# Binding an HPr family phosphocarrier protein

The target is an HPr family phosphocarrier protein from Verrucomicrobiota, and the sequence shown may be just one domain of it.

Target sequence: MSRRRTQNGTTARRQTRELKIVNQLGLHARPAALFVKTATRYDADVLVEKEGNVVSGKSIMGLMTLEAGHGAVLKVTAEGADAEQVLDELQTLVANGFYED

The binder is a minibinder of 88 residues.

Starting sequence: SLTLQFLEEFAEYLEEQVEASAGDPDREMGYLIAKFIAEDLADIAEANPGFTFEDVARLVKLMAGKLSPYDARILEDEHRGFLADFLS

A model of the two together, with the target as the first chain:
């Protein structure tokens, strides 16, 4: 009973993961578009942080300004009904190097 | 505003082109990138009622200067297409 209420709280609907850029060209326009396409399919706010700079994961211009190269670590926070699902898919996308290389 | 209205209509047009380009991955991606940029510019225009078409052009040029040559070319081609659609 208490475990179910915890899952309905704001903590259960806000998650953060650290995702490492593995493709050679990093988070340029094409990977950023794939990231936005994924993030916008879900009912969740998505924030992406690199070295203290925070942008929306639903903004292609925001993502490109991070200048996240190969080996950069992104702190991705999702908040909303689909927080876990969007992070699972974004983690897969980033781990596969945005399907380039 | 006229800027916001144009950008929203342009984004809708670009979404139609994404759908029409299924089966051509390079063309589909080009339209998708353009659509997301138009949506970001629309958000800026909505937040800034005095934002003009000239401000759009300046912002696109500024962003292109901060990007890789490949990304800069994509961004500039979309700006050129946006301007052409506005003037046609």
């Amino acid at each position: 009973m208490s475990r179910r209420r915890t899952q309905n709280g704001t903590t259960a609907r806000r998650q953060t993961r650290e995702l490492k850029i593995v493709n050679q060209l990093g988070l340029h326009a094409r990977p950023a578009a794939l990231f936005v396409k994924t993030a916008t399919r879900y009912d969740a706010d998505v924030l992406v942080e690199k070295e203290g700079n925070v942008v929306s994961g639903k903004s292609i211009m925001g993502l490109m300004t991070l200048e996240a190269g190969h080996g950069a670590v992104l702190k991705v926070t999702a908040e909303g009904a689909d927080a876990e699902q969007v992070l699972d898919e974004l983690q897969t996308l980033v781990a596969n190097g945005f399907y380039e290389d | 505003s006229l800027t916001l209205q144009f950008l929203e209509e342009f984004a809708e047009y670009l979404e139609e082109q994404v759908e029409a380009s299924a089966g051509d991955p390079d063309r589909e991606m080009g339209y998708l990138i353009a659509k997301f940029i138009a949506e970001d510019l629309a958000d800026i225009a909505e937040a800034n009622p005095g934002f003009t078409f000239e401000d759009v052009a300046r912002l696109v040029k500024l962003m292109a200067g901060k990007l890789s040559p490949y990304d800069a070319r994509i961004l500039e081609d979309e700006h050129r297409g946006f301007l052409a659609d506005f003037l046609s």

The site on the target includes a helical stretch bearing Ala29, Arg30, Ala33, Leu34, Val36 and Lys37, the loop residues Lys58 and Ser59, and another helical stretch bearing Ile60, Met61, Gly62 and Met64. The binder faces it mainly with helix 2, joined by helix 3, the following loop and helix 4.

All structures and binding effects described here are computed, not measured. Each mutant carries one mutation and is compared with the baseline, the best design up to that point.

## The N-terminus and helix 2

What does S1N do? The binder's Ser1 lies in a loop at the start of the chain and has no lasting contact with the target.

Result: Predicted affinity is essentially unchanged. Asn1 makes no steady contact either, so this exchange of small polar residues probably goes unfelt at the interface.

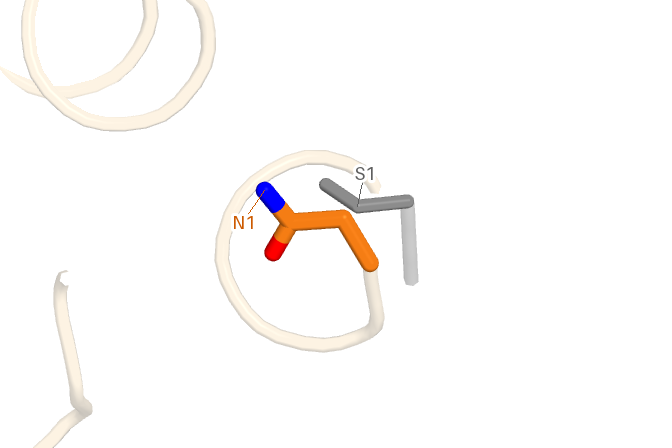
S1N in close-up, with the old side chain gray and the new one orange; target residues, blue in these views, are too distant to appear here. Throughout, dashed lines are the polar contacts of just the one model drawn; the description keeps to bonds found in a majority of the models.

How does the aromatic mutation I33F fare? Ile33, on the binder's helix 2, rests against the target's Ala29 and Ile60.

Result: The mutant is a poorer predicted binder. Phe33 keeps both partners and reaches the target's Met64, while the binder's Met29 now touches target Ala33 and its Ile37 touches target Ile60. The added contacts do not explain the loss. Possibly a rigid ring fits this space less comfortably than a compact, branched side chain.

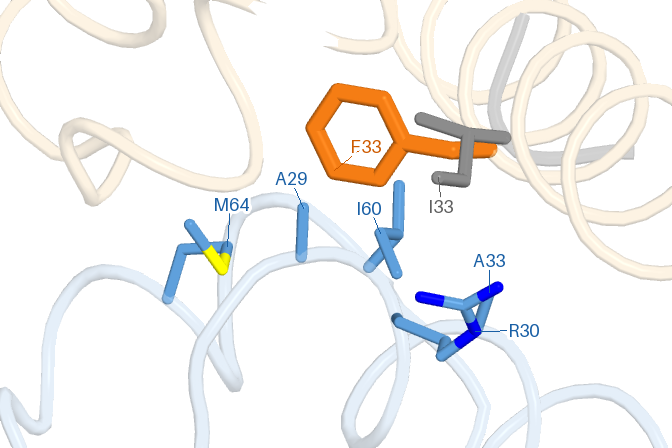
I33F beside the target's Ala29, Arg30, Ala33, Ile60 and Met64.

What follows from D40M? The binder's Asp40, also on helix 2, hydrogen-bonds to the target's Ser59 and to the backbone of Ile60 and Met61, and lies against Ser59 and Met61.

Result: The mutation is predicted to destabilize the complex. Met40 retains only the packing against Met61. The binder's Leu41 also loses Met61, and its Asp71 loses Ala29. New contacts form with the target's Arg30, including a salt bridge and a backbone hydrogen bond from binder Asp26, but evidently do not compensate. A carboxylate is well suited to the free backbone NH groups at the start of a helix, and Asp40 probably caps the target's helix in a way methionine cannot.

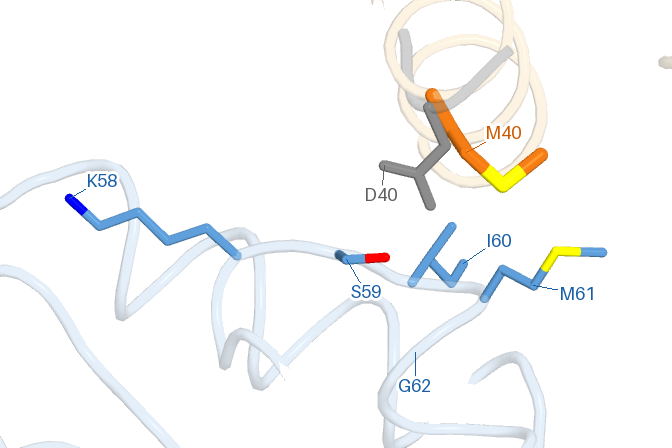
D40M with the target segment from Lys58 to Gly62.

## Helices 3 and 4

Does L59M make a difference? Leu59, on the binder's helix 3, leans on the target's Met61.

Result: The modelled interaction is about as strong as before. Met59 touches the same residue, suggesting that either hydrophobic side chain can serve here. The baseline remains the starting design.

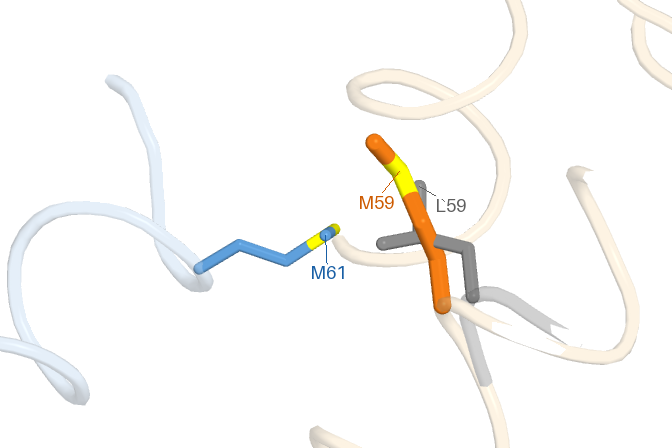
L59M next to the target's Met61.

What happens when D71E lengthens an acidic side chain by one carbon? Asp71, on the binder's helix 4, hydrogen-bonds to the target's His28 and the backbone of Ala29, and packs against both.

Result: Predicted affinity increases, and this mutant becomes the baseline. Glu71 preserves those contacts and adds a hydrogen bond to the backbone of the target's Arg30. The extra reach may help, although the gain could also come from relieving a poor fit of aspartate, which is less at home in a helix than glutamate.

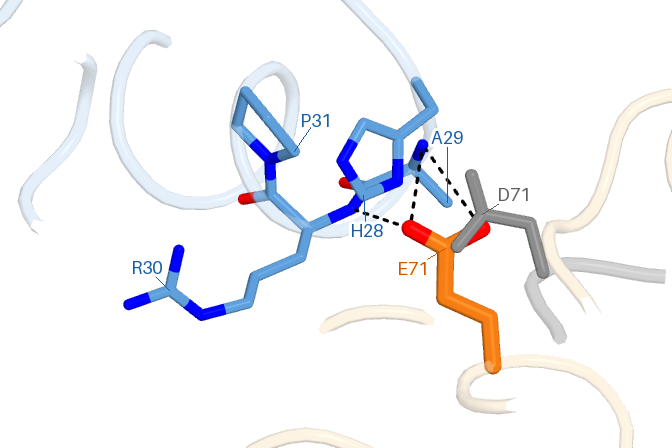
D71E, with the old binder laid onto the new pose, near the target's His28, Ala29, Arg30 and Pro31.

How does K66R, which keeps a positive charge, compare? The binder's Lys66, on helix 3, lies against the target's Met64 and Thr65 and forms a salt bridge with its Glu67.

Result: The prediction puts the mutant roughly level with the baseline. Arg66 keeps the salt bridge and the contact with Thr65 but no longer touches Met64. The two basic residues appear interchangeable here, and Lys66 stays.

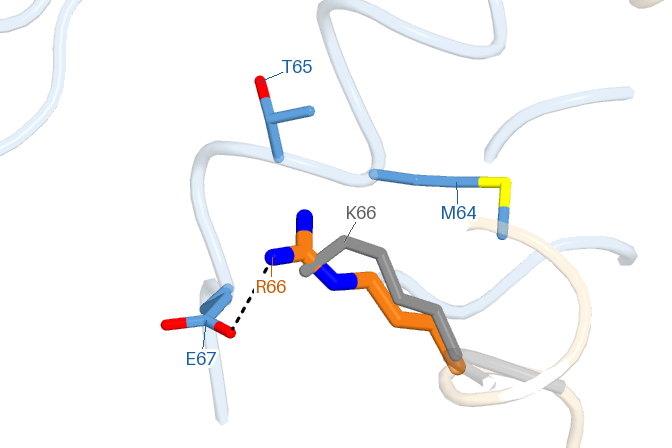
K66R with the target's Met64, Thr65 and Glu67.

## Along the face of helix 2

What is the effect of F36N, which trades a ring for a small amide? The binder's Phe36 spreads across the target's Ala33, Val36, Lys37 and Ile60.

Result: Predicted affinity hardly moves. Asn36 touches only Ile60, while the binder's Leu32 comes into contact with target Ala33. Leu32 may partly fill in for the ring, or the ring may contribute less than its broad footprint suggests.

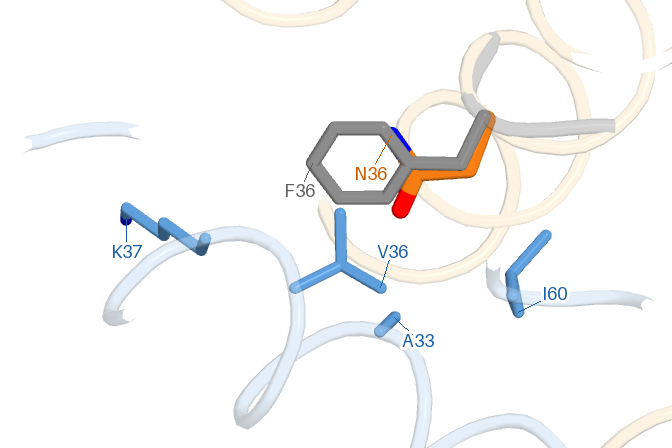
F36N facing the target's Ala33, Val36, Lys37 and Ile60.

And what of a negative charge at the same position, F36E? The comparison is again with Phe36, lying over the target's Ala33, Val36, Lys37 and Ile60.

Result: This mutant is neither a better nor a poorer predicted binder. Glu36 packs against Val36 and Ile60, and binder Leu32 again meets target Ala33. No salt bridge to Lys37 appears. Tolerance of a charge suggests that the position is partly open to solvent.

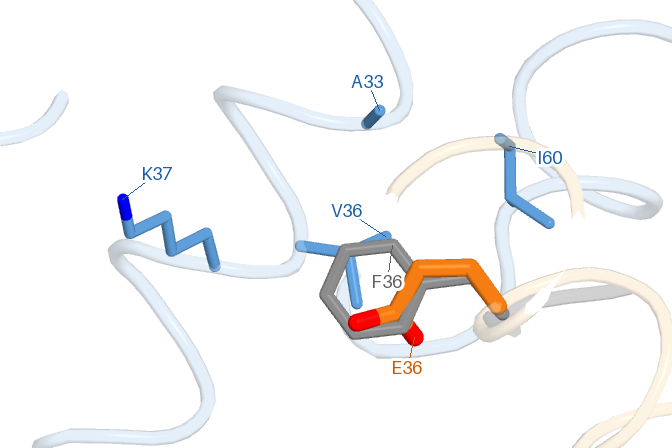
F36E alongside the target's Ala33, Val36, Lys37 and Ile60.

Where does M29F leave the design? The binder's Met29, early in helix 2, lies along the target's Arg30 and Leu34.

Result: The modelled interaction gets weaker. Phe29 holds both contacts and adds target Ala33, and the binder's Asp26 gains a salt bridge with Arg30, so the contacts alone do not account for the outcome. One possibility is that flexible methionine follows this surface more easily than a flat ring does.

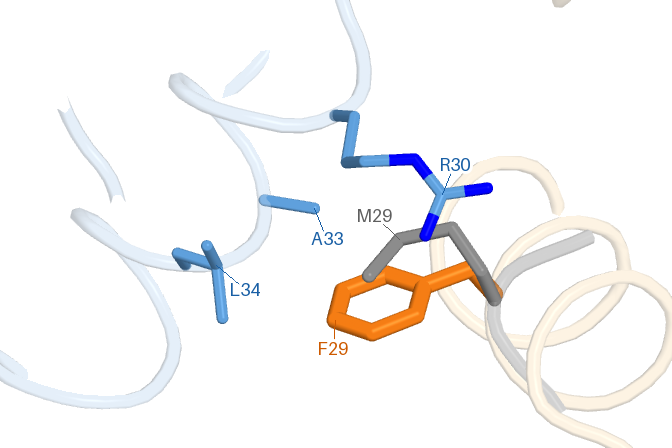
M29F against the target's Arg30, Ala33 and Leu34.

Does the position of a branch matter in L41I? The binder's Leu41 is one of the helix 2 residues touching the target's Met61.

Result: The predicted stability of the complex stays about the same. Ile41 also touches Met61, and this contact seems to accept either isomer. The baseline still carries only D71E.

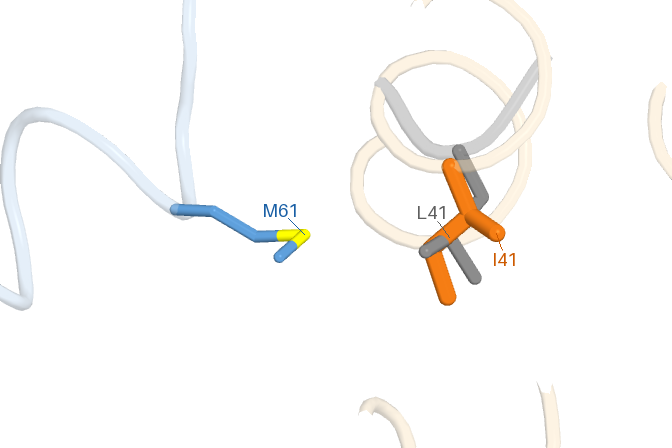
L41I beside the target's Met61.

## Helix 4 and the loop before it

What does E71P do? In the baseline, the binder's Glu71 hydrogen-bonds to the target's His28 and to the backbone of Ala29 and Arg30, and packs against His28 and Ala29.

Result: The mutant comes out ahead in the prediction and becomes the baseline, with proline replacing the earlier glutamate. Pro71 has no steady contact with the target. In addition, the binder's Leu59 loses target Met61, and its Lys66 loses both Met64 and the salt bridge to Glu67.

The contacts do not explain this gain. Proline restricts the backbone and is often well accommodated near the start of a helix, so it may settle the binder's local shape. It also removes a charge that must shed water to bind. Taken together, Asp, Glu and Pro suggest that fit at position 71 matters more than hydrogen bonding.

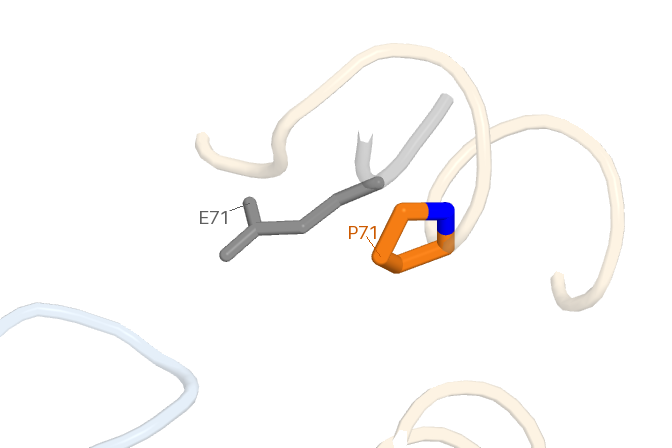
E71P, with the old binder laid onto the new pose and no target residue near enough to be drawn.

How does a larger side chain fare in L67F? Leu67, in the binder's loop between helices 3 and 4, only grazes the target's Ala29 and Met64 in this baseline.

Result: Predicted affinity decreases. Phe67 makes fuller contact with both residues, so lost contact is not the explanation. The ring may crowd the interface or disturb the way the loop sits against the rest of the binder.

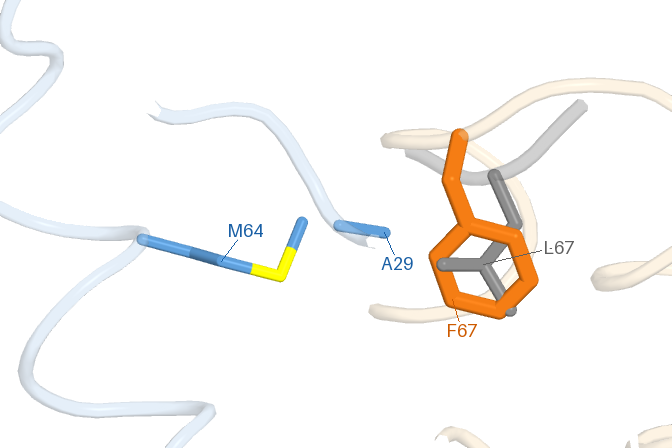
L67F near the target's Ala29 and Met64.

## In and around helix 2

What comes of F36L, which stays hydrophobic but drops the ring? The binder's Phe36 still covers the target's Ala33, Val36, Lys37 and Ile60.

Result: The mutant and the baseline are about even in the prediction. Leu36 keeps all those partners except Lys37. With Asn, Glu and Leu each performing much like Phe, position 36 appears to have little preference for size or polarity.

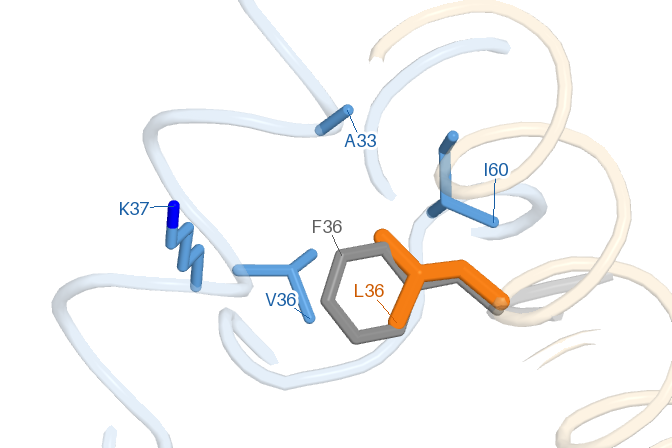
F36L with the target's Ala33, Val36, Lys37 and Ile60.

Does removing a positive charge through R27A matter? The binder's Arg27 belongs to helix 2 but has no persistent partner on the target.

Result: There is no appreciable change in predicted affinity. Ala27 has no partner either, and alanine suits a helix, so the interface is probably left undisturbed.

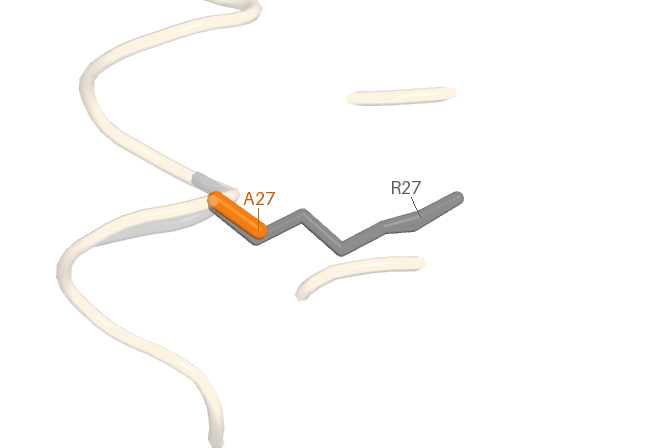
R27A, with no target residue close enough to be shown.

What does the rearranged side chain of I37L bring? The binder's Ile37, in the middle of helix 2, sits against the target's Met61.

Result: The modelled interaction holds roughly steady. Leu37 touches Ile60 as well as Met61, while the binder's Leu41 loses its contact with Met61. The packing seems to be redistributed with little net effect, and Ile37 stays.

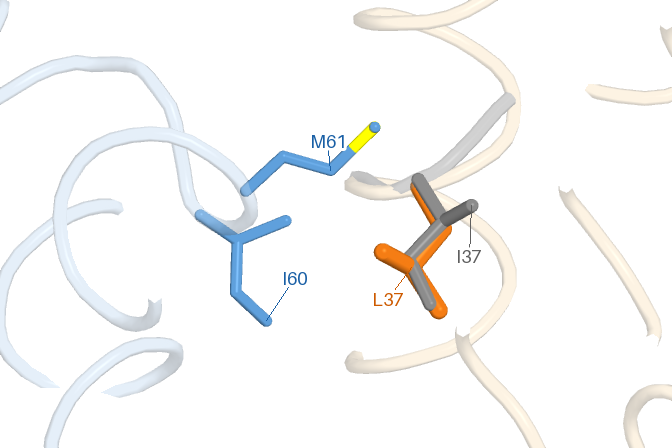
I37L beside the target's Ile60 and Met61.

## The loop between helices 3 and 4

What happens when L67G removes a side chain altogether? The binder's Leu67 brushes only lightly against the target's Ala29 and Met64.

Result: The mutant is a far poorer predicted binder. Gly67 makes no steady contact, the binder shifts on the target, and its Met63 loses target Met64. Glycine both leaves a gap and frees the backbone, so leucine may be holding the loop in a shape that supports neighboring contacts. Since phenylalanine also falls behind, a medium-sized side chain seems to fit best.

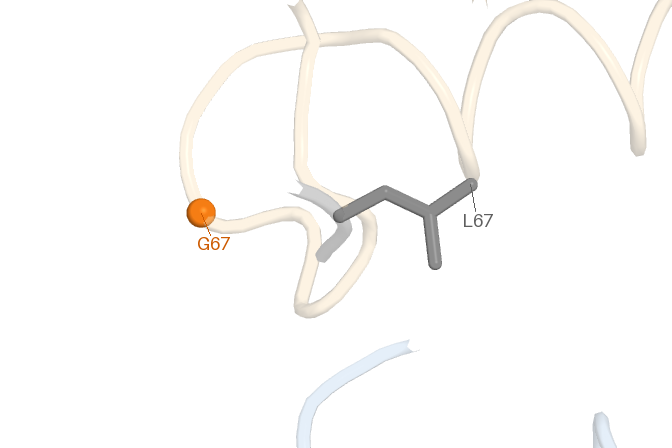
L67G, with the old binder laid onto the new pose and no target residue within drawing range.

## The final design

The best design is the E71P mutant, which differs from the start only by D71P, reached by way of glutamate. It is a far better predicted binder than the starting design, and its interface is modelled with confidence.

Final sequence: SLTLQFLEEFAEYLEEQVEASAGDPDREMGYLIAKFIAEDLADIAEANPGFTFEDVARLVKLMAGKLSPYPARILEDEHRGFLADFLS

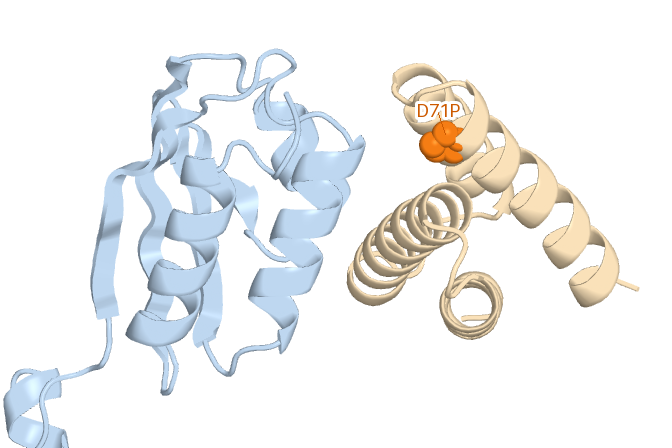
The whole final complex, with the target pale blue, the binder pale orange and the side chain that differs from the start shown as orange spheres.

## What this target wants from a binder

The predictions favor an interface carried by the binder's helix 2, with a polar anchor among hydrophobic side chains. The anchor is Asp40, whose carboxylate meets the target's Ser59 and the backbone of Ile60 and Met61. Nearby, binder Ile37, Leu41 and Met63 gather around target Met61, with Met63 also reaching Met64. Leucine and isoleucine do about equally well at positions 37 and 41.

Further along, the predictions favor flexible methionine at binder position 29, against target Arg30 and Leu34, and compact isoleucine at position 33, against target Ala29 and Ile60. Position 36 covers a broad patch yet accepts aromatic, aliphatic, polar and acidic side chains. The changes tried at positions 1, 27, 59 and 66 make little predicted difference.

At the edge of the interface, the predictions favor leucine at binder position 67 and proline at 71, although neither makes much direct contact. They argue against phenylalanine at 29, 33 or 67, against trading the Asp40 anchor for methionine, and most strongly against glycine at 67. On this target, a side chain's fit and its likely effect on the binder's shape appear to matter more than how many residues it touches.